Reshaping a nanobody interface with HmoA

The surface that this nanobody covered on HmoA, a heme-degrading monooxygenase from an unclassified Acinetobacter, consisted mainly of one face of a helix and the strands beside it. It was largely hydrophobic near the start of the helix and more polar farther along. All structures and effects on binding described here were computed, and are best read as plausible predictions rather than measurements.

Target sequence: MNFVVIFKAKIKNIDDEYVILASQMRHKAMHDYHCIKFESYQEKDNEVSLSYWSRLEDIQAWRQDTQHLYAQQKGRLSWYDTYSIEVCQIQRAYQSE

Starting nanobody, numbered sequentially rather than by an antibody scheme: QLQLVESGGGLVQAGGSLRLSCTASGSFADMGWFRQGPGKEREFVAYIFWDGGNTYYADSVKGRFTISRDNAKNTLYLQMNSLKSEDTAVYYCAALPSEDSQYDHVWGKGTRVTVSS

Predicted starting complex, target first:
């Protein structure tokens, strides 16, 4: 895992399309675009999603996916009040046994 | 075959409780409950992602309904407490298959919940 993409959003509205499309996009990223791991956390109206990747090129290909672009447009127009995306390189990592 | 079978619906008095079950045949990742009331569009009720960490609830059911998943039994549950007449609907289980070639949700046939005042 060399990169993490951090998505943060303040939720304005959630409908059935949100949960269905979010599920579809996570699995497409992992199976078609080599996303290694996806985690999502929500507290009140705030959501944080973390996706982990080995290569920046895979993130760039994922960003250009037509379904993913549609989901982001729906987020901007309907689901989110505000959001941010950060693409970060992991400098050091360890985990407990 | 990937199938979802709901059970546990029925007639209940307002203020009462029901527990819905959705038994899956096959391997599913993310799963959720949806409902369609008389003359209304389908709406999501509760949704749980594969890792079990993130759950989402519609505002109308928060604090009253609880979604949970038993992977050993391959079963999704919806505990519905403090039921109201507006909870009357057909409740559907929907889930995304774990296989990477299927990004469409599979839907159950539904189970009817009627809440009487």
């Amino acid at each position: 895992m060399n990169f993490v993409v951090i998505f943060k959003a303040k939720i304005k509205n959630i409908d059935d399309e949100y949960v269905i499309l979010a599920s579809q996009m996570r699995h497409k990223a992992m199976h078609d675009y080599h996303c290694i791991k996806f985690e999502s956390y929500q507290e009140k109206d705030n959501e944080v999603s973390l996706s982990y990747w080995s290569r920046l090129e895979d993130i760039q290909a994922w960003r250009q996916d037509t379904q993913h672009l549609y989901a982001q447009q729906k987020g901007r127009l309907s689901w989110y009040d505000t959001y941010s995306i950060e693409v970060c390189q992991i400098q050091r990592a360890y985990q407990s046994e | 075959q990937l199938q979802l079978v709901e059970s546990g619906g029925g007639l209940v008095q307002a203020g009462g409780s029901l527990r819905l079950s959705c038994t899956a045949s096959g391997s599913f990742a993310d799963m959720g409950w949806f409902r369609q009331g008389p003359g209304k569009e389908r709406e999501f009720v509760a949704y749980i992602f594969w890792d079990g960490g993130n759950t989402y609830y519609a505002d109308s059911v928060k604090g009253r309904f609880t979604i949970s998943r038993d992977n050993a039994k391959n079963t999704l549950y919806l505990q519905m407490n403090s039921l109201k007449s507006e909870d009357t609907a057909v409740y559907y289980c929907a889930a995304l298959p774990s296989e990477d070639s299927q990004y469409d949700h599979v839907w159950g046939k539904g189970t009817r919940v009627t809440v009487s005042s």

At the outset, binder residues Phe34, Phe44, Tyr47, His105 and Trp107 gathered around target Val19 and Ile20, while binder Arg42 formed a salt bridge with target Asp16. Each round altered the incumbent, the best design so far, and was judged against it.

In round 1, when F49T was applied, contact with the target was predicted to weaken. Binder Phe49 had rested against Ala22, Ser23 and Arg26 on the target helix, whereas threonine only grazed Arg26. Binder Asp30 gained a salt bridge to that arginine, but this apparently could not replace the broad surface of the ring. Phe49 was kept.

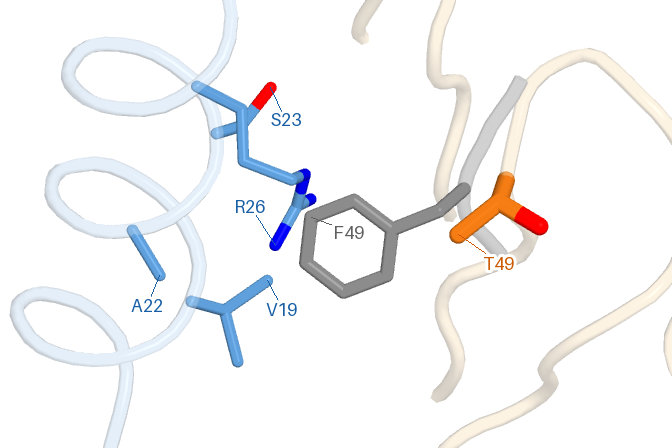
F49T beside target Val19, Ala22, Ser23 and Arg26, with the old side chain in gray, the new one in orange and target residues in blue. Throughout, dashed lines are the polar contacts of just the one model drawn; the text follows the consensus of the predictions, so the two can differ.

In round 2, if Y56F was made, the binder was expected to bind worse. Binder Tyr56 had lain against target Ile14, Tyr18 and Gln42 and hydrogen bonded to Glu47. Without the hydroxyl, the ring lost that bond and retained only Gln42, suggesting that the polar tip had helped to seat it. The change was discarded.

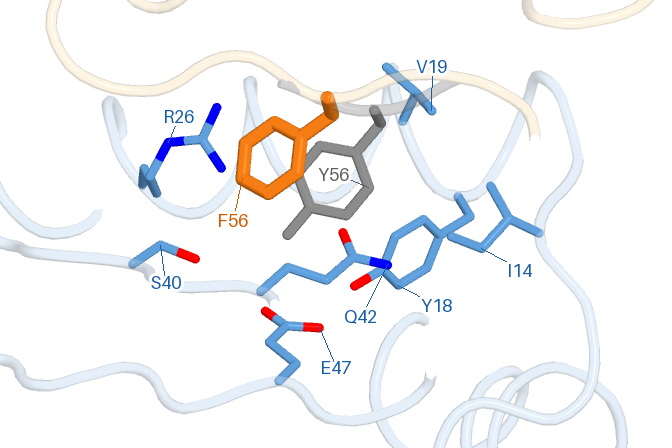
Y56F among target Ile14, Tyr18, Gln42 and Glu47.

Round 3 combined N54P and Y56Q, and the computed consequence was roughly preserved binding. Binder Pro54 touched target Ser40 and Gln42 but lacked the asparagine's hydrogen bonds to them. Binder Gln56 exchanged the tyrosine's contacts for packing against target Val19 and a hydrogen bond to Gln42. The new contacts may have offset the losses, but the pair offered no advantage and the incumbent stayed.

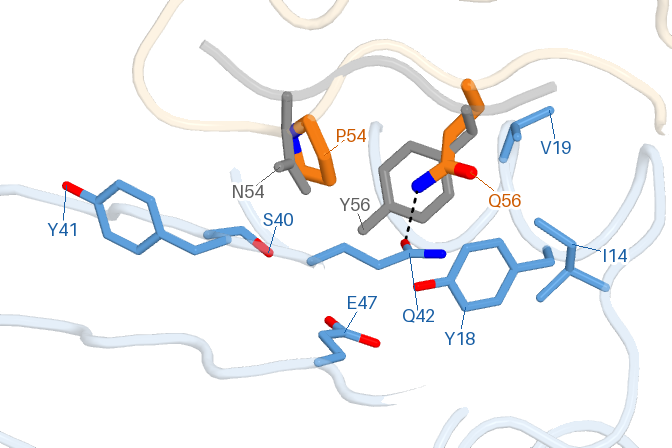
N54P and Y56Q near target Val19, Ser40, Gln42 and Glu47.

Carrying F49L and Y103F in round 4, the binder formed a weaker modelled interaction than the incumbent. Binder Leu49 reached target Arg26 but no longer covered Ala22 or Ser23. Binder Phe103 remained against target Gln24, His27 and Lys28 and met His31, but lost the tyrosine's hydrogen bond to Asp32. Either change could have been responsible, and neither was retained.

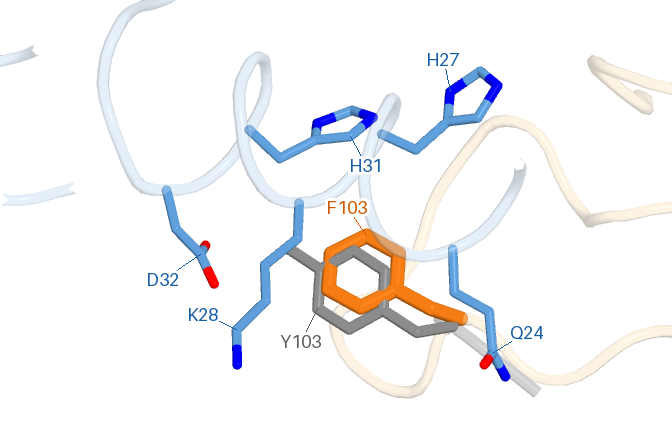
Y103F beside target Gln24, His27, Lys28, His31 and Asp32.

In round 5, when D51Y was applied, contact with the target was predicted to strengthen greatly. Binder Asp51 had only brushed target Phe38. Tyrosine spread across target Arg26, His27, Met30 and His31, hydrogen bonding to His31 and, through its backbone, to Arg26. Nearby, binder Gly52 gained a backbone-to-backbone hydrogen bond with target Phe38, and binder Asn54 traded its bond to target Gln42 for one to Arg26. A large ring with a polar tip seemed well matched to this partly hydrophobic, partly polar end of the helix. The variant became the incumbent.

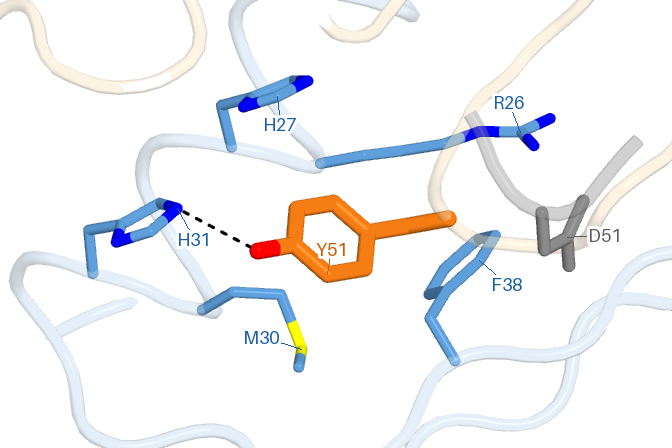
D51Y near target Arg26, His27, Met30, His31 and Phe38, with the old binder laid onto the new pose.

In round 6, if Y103N was made, poorer binding was expected. Binder Asn103 preserved the backbone hydrogen bond and packing with target Gln24, but gave up the tyrosine's contacts with His27, Lys28 and Asp32. The small amide was probably too short to span this stretch of helix, and Tyr103 remained.

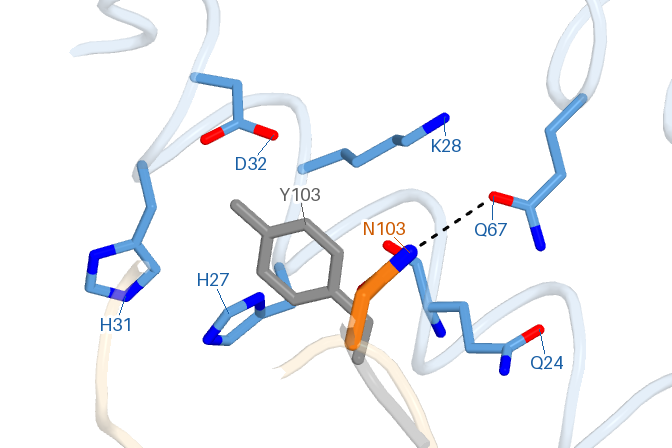
Y103N beside target Gln24, His27, Lys28 and Asp32.

Round 7 tested Y103F alone, and the predicted consequence was weakened binding. The binder's ring still lay against target His27, Lys28 and Asp32, but its hydrogen bond to Asp32 and its packing with Gln24 disappeared. Since the two side chains differed only by a hydroxyl, that group appeared to contribute something beyond the ring itself. The incumbent stood.

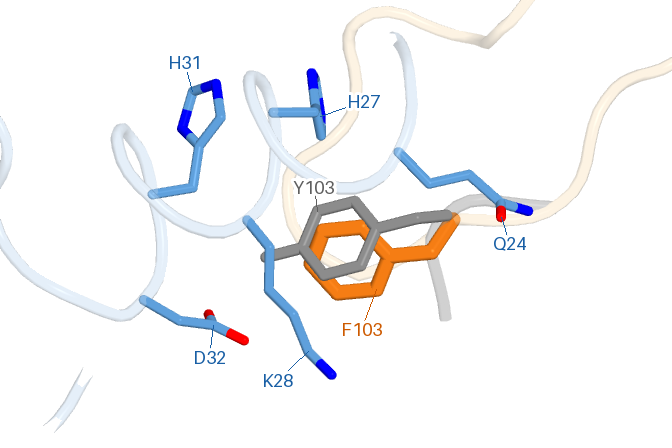
Y103F with target Gln24, His27, Lys28 and Asp32.

Carrying F49P in round 8, the binder formed a far weaker computed interaction than the incumbent. Binder Phe49 had by then covered target Val19, Ala22, Ser23 and Arg26, while proline scarcely reached Arg26. Binder Tyr51 also shifted, losing its backbone bond to target Arg26 and its packing with His27. Proline restricts the backbone, so it may have disturbed the neighbouring loop as well as removing the aromatic surface. It was rejected.

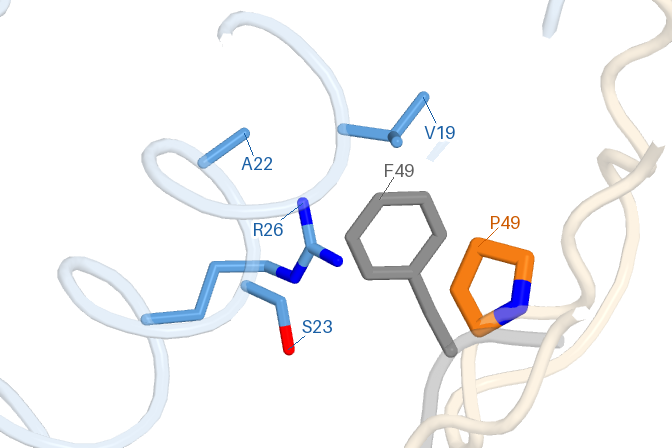
F49P facing target Val19, Ala22, Ser23 and Arg26.

In round 9, when A29S and F49Y were applied, the modelled hold on the target weakened. Binder Ser29 hydrogen bonded to target His27, which alanine had hardly touched. Binder Tyr49 kept the phenylalanine's packing and added a bond to the backbone of target Val19, although binder Phe34 lost contact with that valine. These contacts did not readily explain the outcome; one possibility was that burying the hydroxyls cost more than their bonds returned. Both changes were dropped.

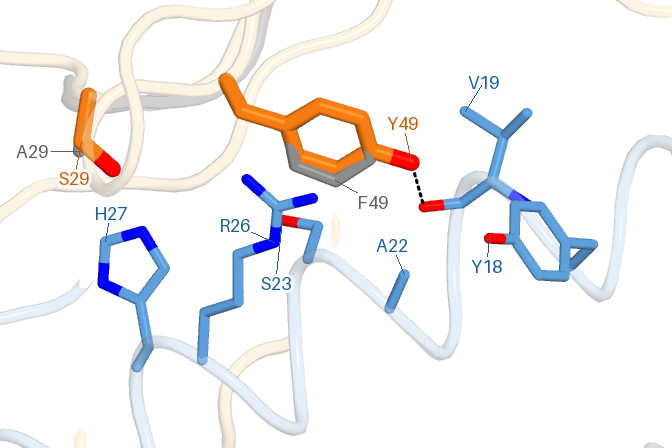
A29S and F49Y along target Val19, Ala22, Ser23, Arg26 and His27.

In round 10, if Y56R and L96V were made, the binder was expected to bind better. In the incumbent, binder Tyr56 had leaned on target Ile14, Tyr18 and Gln42. Arginine left Ile14, but packed against and hydrogen bonded to Tyr18 and Gln42 and formed a salt bridge with Glu47. Binder Val96 touched target His27 as leucine had. The long, positive side chain reaching an acidic partner was the likelier source of the gain, although neither change was tested alone. Both entered the new incumbent.

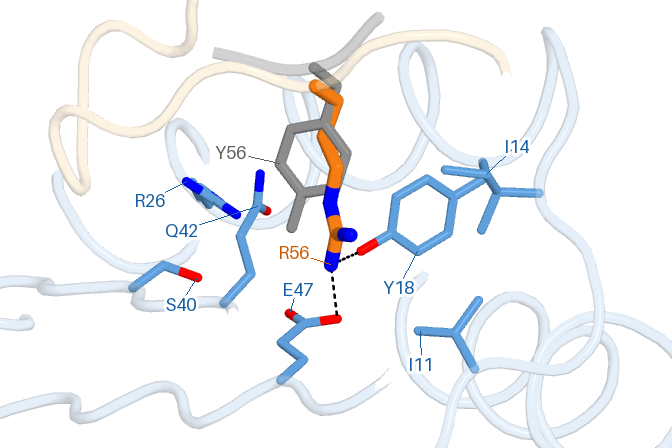
Y56R among target Ile14, Tyr18, Gln42 and Glu47.

Round 11 paired Y51W with T55A, and the computed consequence was weaker binding. Binder Trp51 contacted target His27, Met30 and Phe38 but lost the tyrosine's hydrogen bonds to Arg26 and His31, perhaps because the larger ring sat differently. Binder position 55 made no lasting target contact with either side chain, though an indirect effect could not be excluded. The pair was set aside.

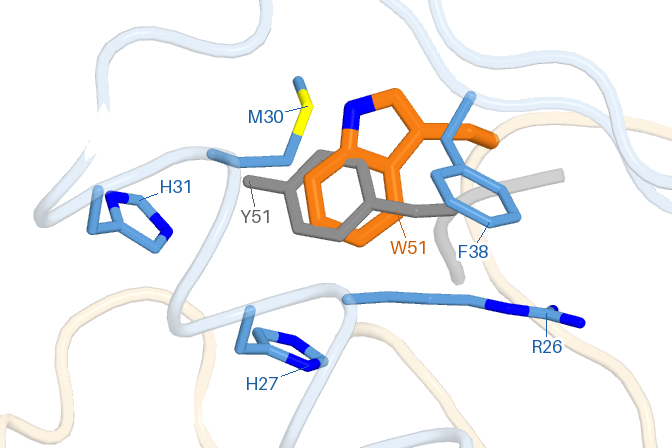
Y51W near target Arg26, His27, Met30, His31 and Phe38.

Carrying Y51L in round 12, the binder was predicted to interact less strongly than the incumbent. Binder Leu51 retained the backbone bond to target Arg26 and the packing with Arg26, His27 and Met30, but no longer engaged His31. Hydrophobic bulk thus seemed to do only part of the tyrosine's work, and Tyr51 stayed.

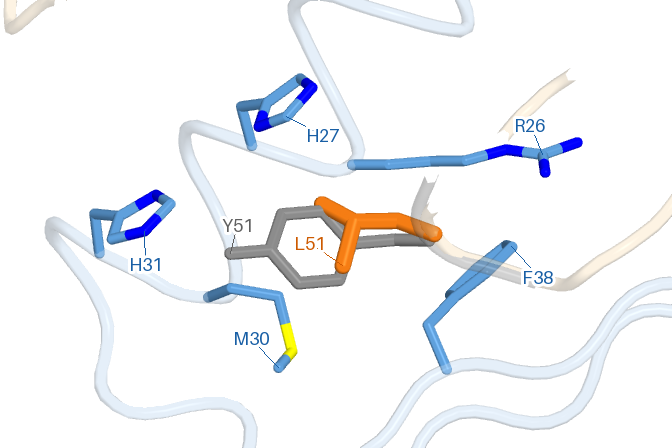
Y51L beside target Arg26, His27, Met30 and His31.

In round 13, when Y47K and T55Y were applied, contact was predicted to weaken sharply. The variant could not be placed reliably on the target, so its new contacts were unknown. Binder Tyr47 had covered target Val19 and Ser23 and hydrogen bonded to the serine, whereas binder Thr55 had lacked a steady partner. Exchanging a ring for a charge beside the valine was a plausible cause, but added bulk at 55 could also have mattered. Neither change was kept.

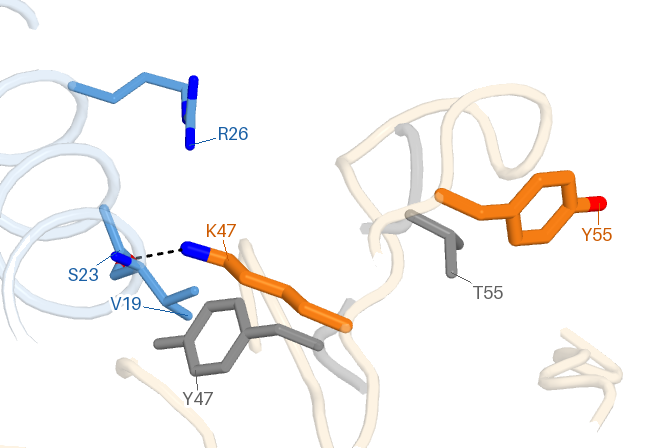
Y47K and T55Y with target Val19, Ser23 and Arg26.

In round 14, if G52S and R56S were made, the binder was expected to bind far worse, and again no dependable arrangement emerged. Binder Gly52 had bonded to the backbone of target Phe38, where a side chain might have crowded the fit. Serine at binder position 56 was presumably too short to reproduce the arginine's links to target Tyr18, Gln42 and Glu47. The effects could not be separated, and the incumbent remained.

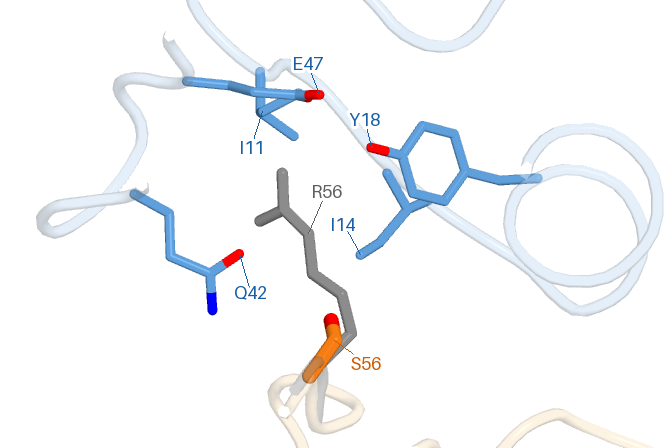
R56S near target Tyr18, Gln42 and Glu47, with the variant laid onto the earlier design's pose.

Round 15 restored a starting residue through Y51D, and the modelled consequence was greatly weakened binding. Binder Asp51 formed a salt bridge with target Arg26 but surrendered the ring's contacts with His27, Met30 and His31. The bond between binder Gly52 and target Phe38 also vanished. This mirrored round 5 and suggested that charge pairing was a poor substitute for covering this patch. Tyr51 was retained.

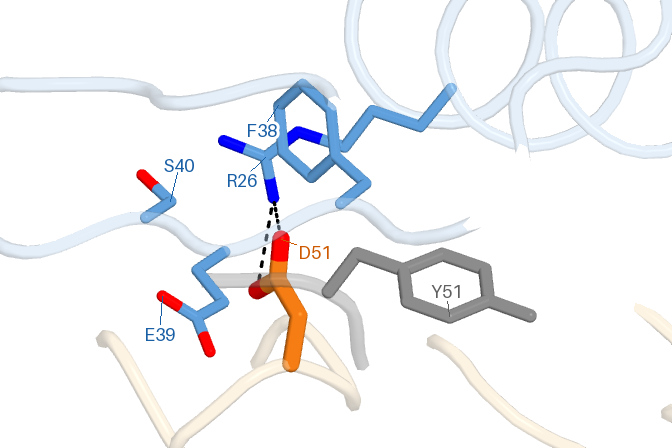
Y51D near target Arg26, Phe38, Glu39 and Ser40, with the old binder laid onto the new pose.

Carrying D104I in round 16, the binder formed a weaker predicted interaction than the incumbent. Both aspartate and isoleucine at binder position 104 merely skimmed target Gln24, so the contacts offered no explanation. The change was not adopted.

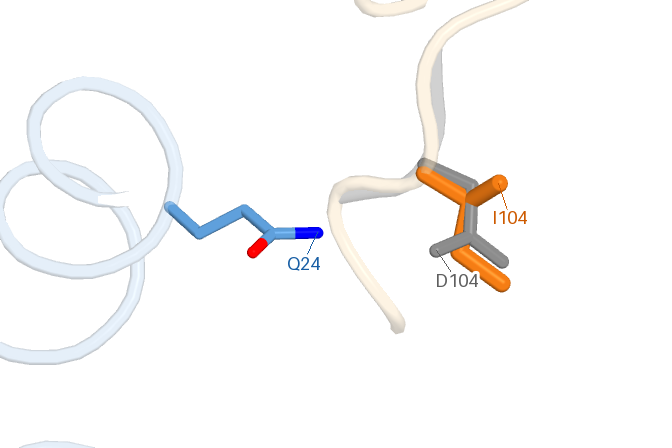
D104I beside target Gln24.

In round 17, when A29H and Y103N were applied, binding was predicted to persist about unchanged. Binder His29 packed against target His27, which alanine had only grazed. Binder Asn103 lost the tyrosine's contacts with target Lys28, His31 and Asp32, but kept Gln24 and His27 and hydrogen bonded to the latter. Because Y103N alone had fared worse in round 6, His29 may have compensated, although the incumbent had also changed since then. The pair was not carried forward.

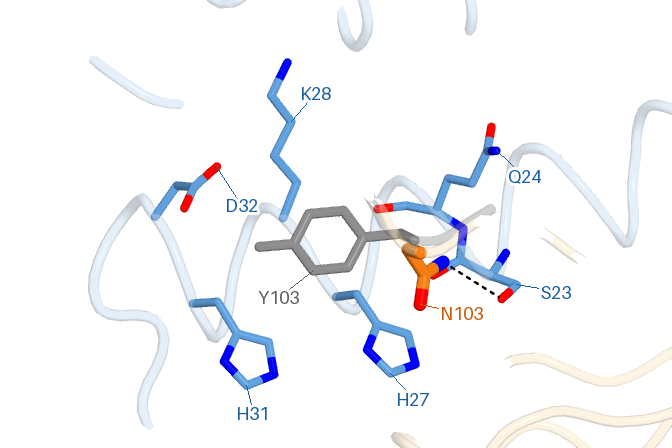
Y103N among target Gln24, His27, Lys28, His31 and Asp32.

The best design overall was the incumbent from round 10, which carried D51Y, Y56R and L96V. Its interface was modelled with confidence, and it was predicted to bind far better than the starting nanobody.

Final sequence: QLQLVESGGGLVQAGGSLRLSCTASGSFADMGWFRQGPGKEREFVAYIFWYGGNTRYADSVKGRFTISRDNAKNTLYLQMNSLKSEDTAVYYCAAVPSEDSQYDHVWGKGTRVTVSS

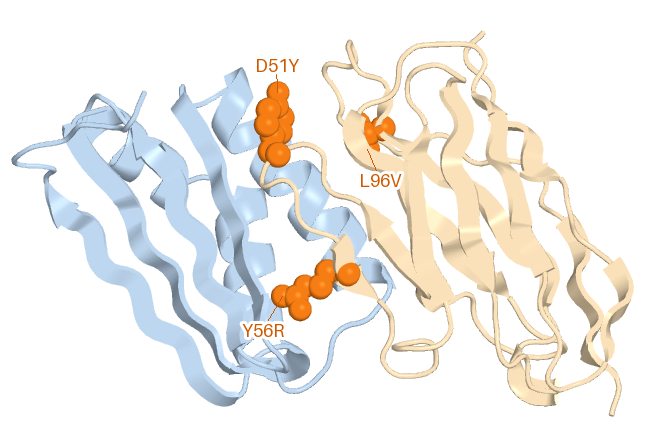
The whole final complex, with the target in pale blue, the binder in pale orange and the side chains from D51Y, Y56R and L96V as orange spheres.

Taken together, the predictions favored aromatic side chains along the target helix. Binder position 49 did best with phenylalanine over target Val19, Ala22, Ser23 and Arg26. Binder positions 51 and 103 preferred tyrosine, which combined broad packing with hydrogen bonds to target His31 and Asp32, respectively. Toward the strands, the favored binder had Gly52 against the backbone of target Phe38 and Arg56, introduced together with Val96, reaching target Glu47. It also preserved the original aromatic cluster around target Val19 and Ile20, most of which went untested.

The predictions argued against threonine or proline at binder position 49, aspartate or leucine at 51, phenylalanine at 56 or 103, and isoleucine at 104. The pairs Y47K with T55Y and G52S with R56S were especially unfavorable. Across this surface, a new hydrogen bond or salt bridge did not by itself ensure stronger predicted binding; the favored side chains made their polar contacts while also packing closely against the target.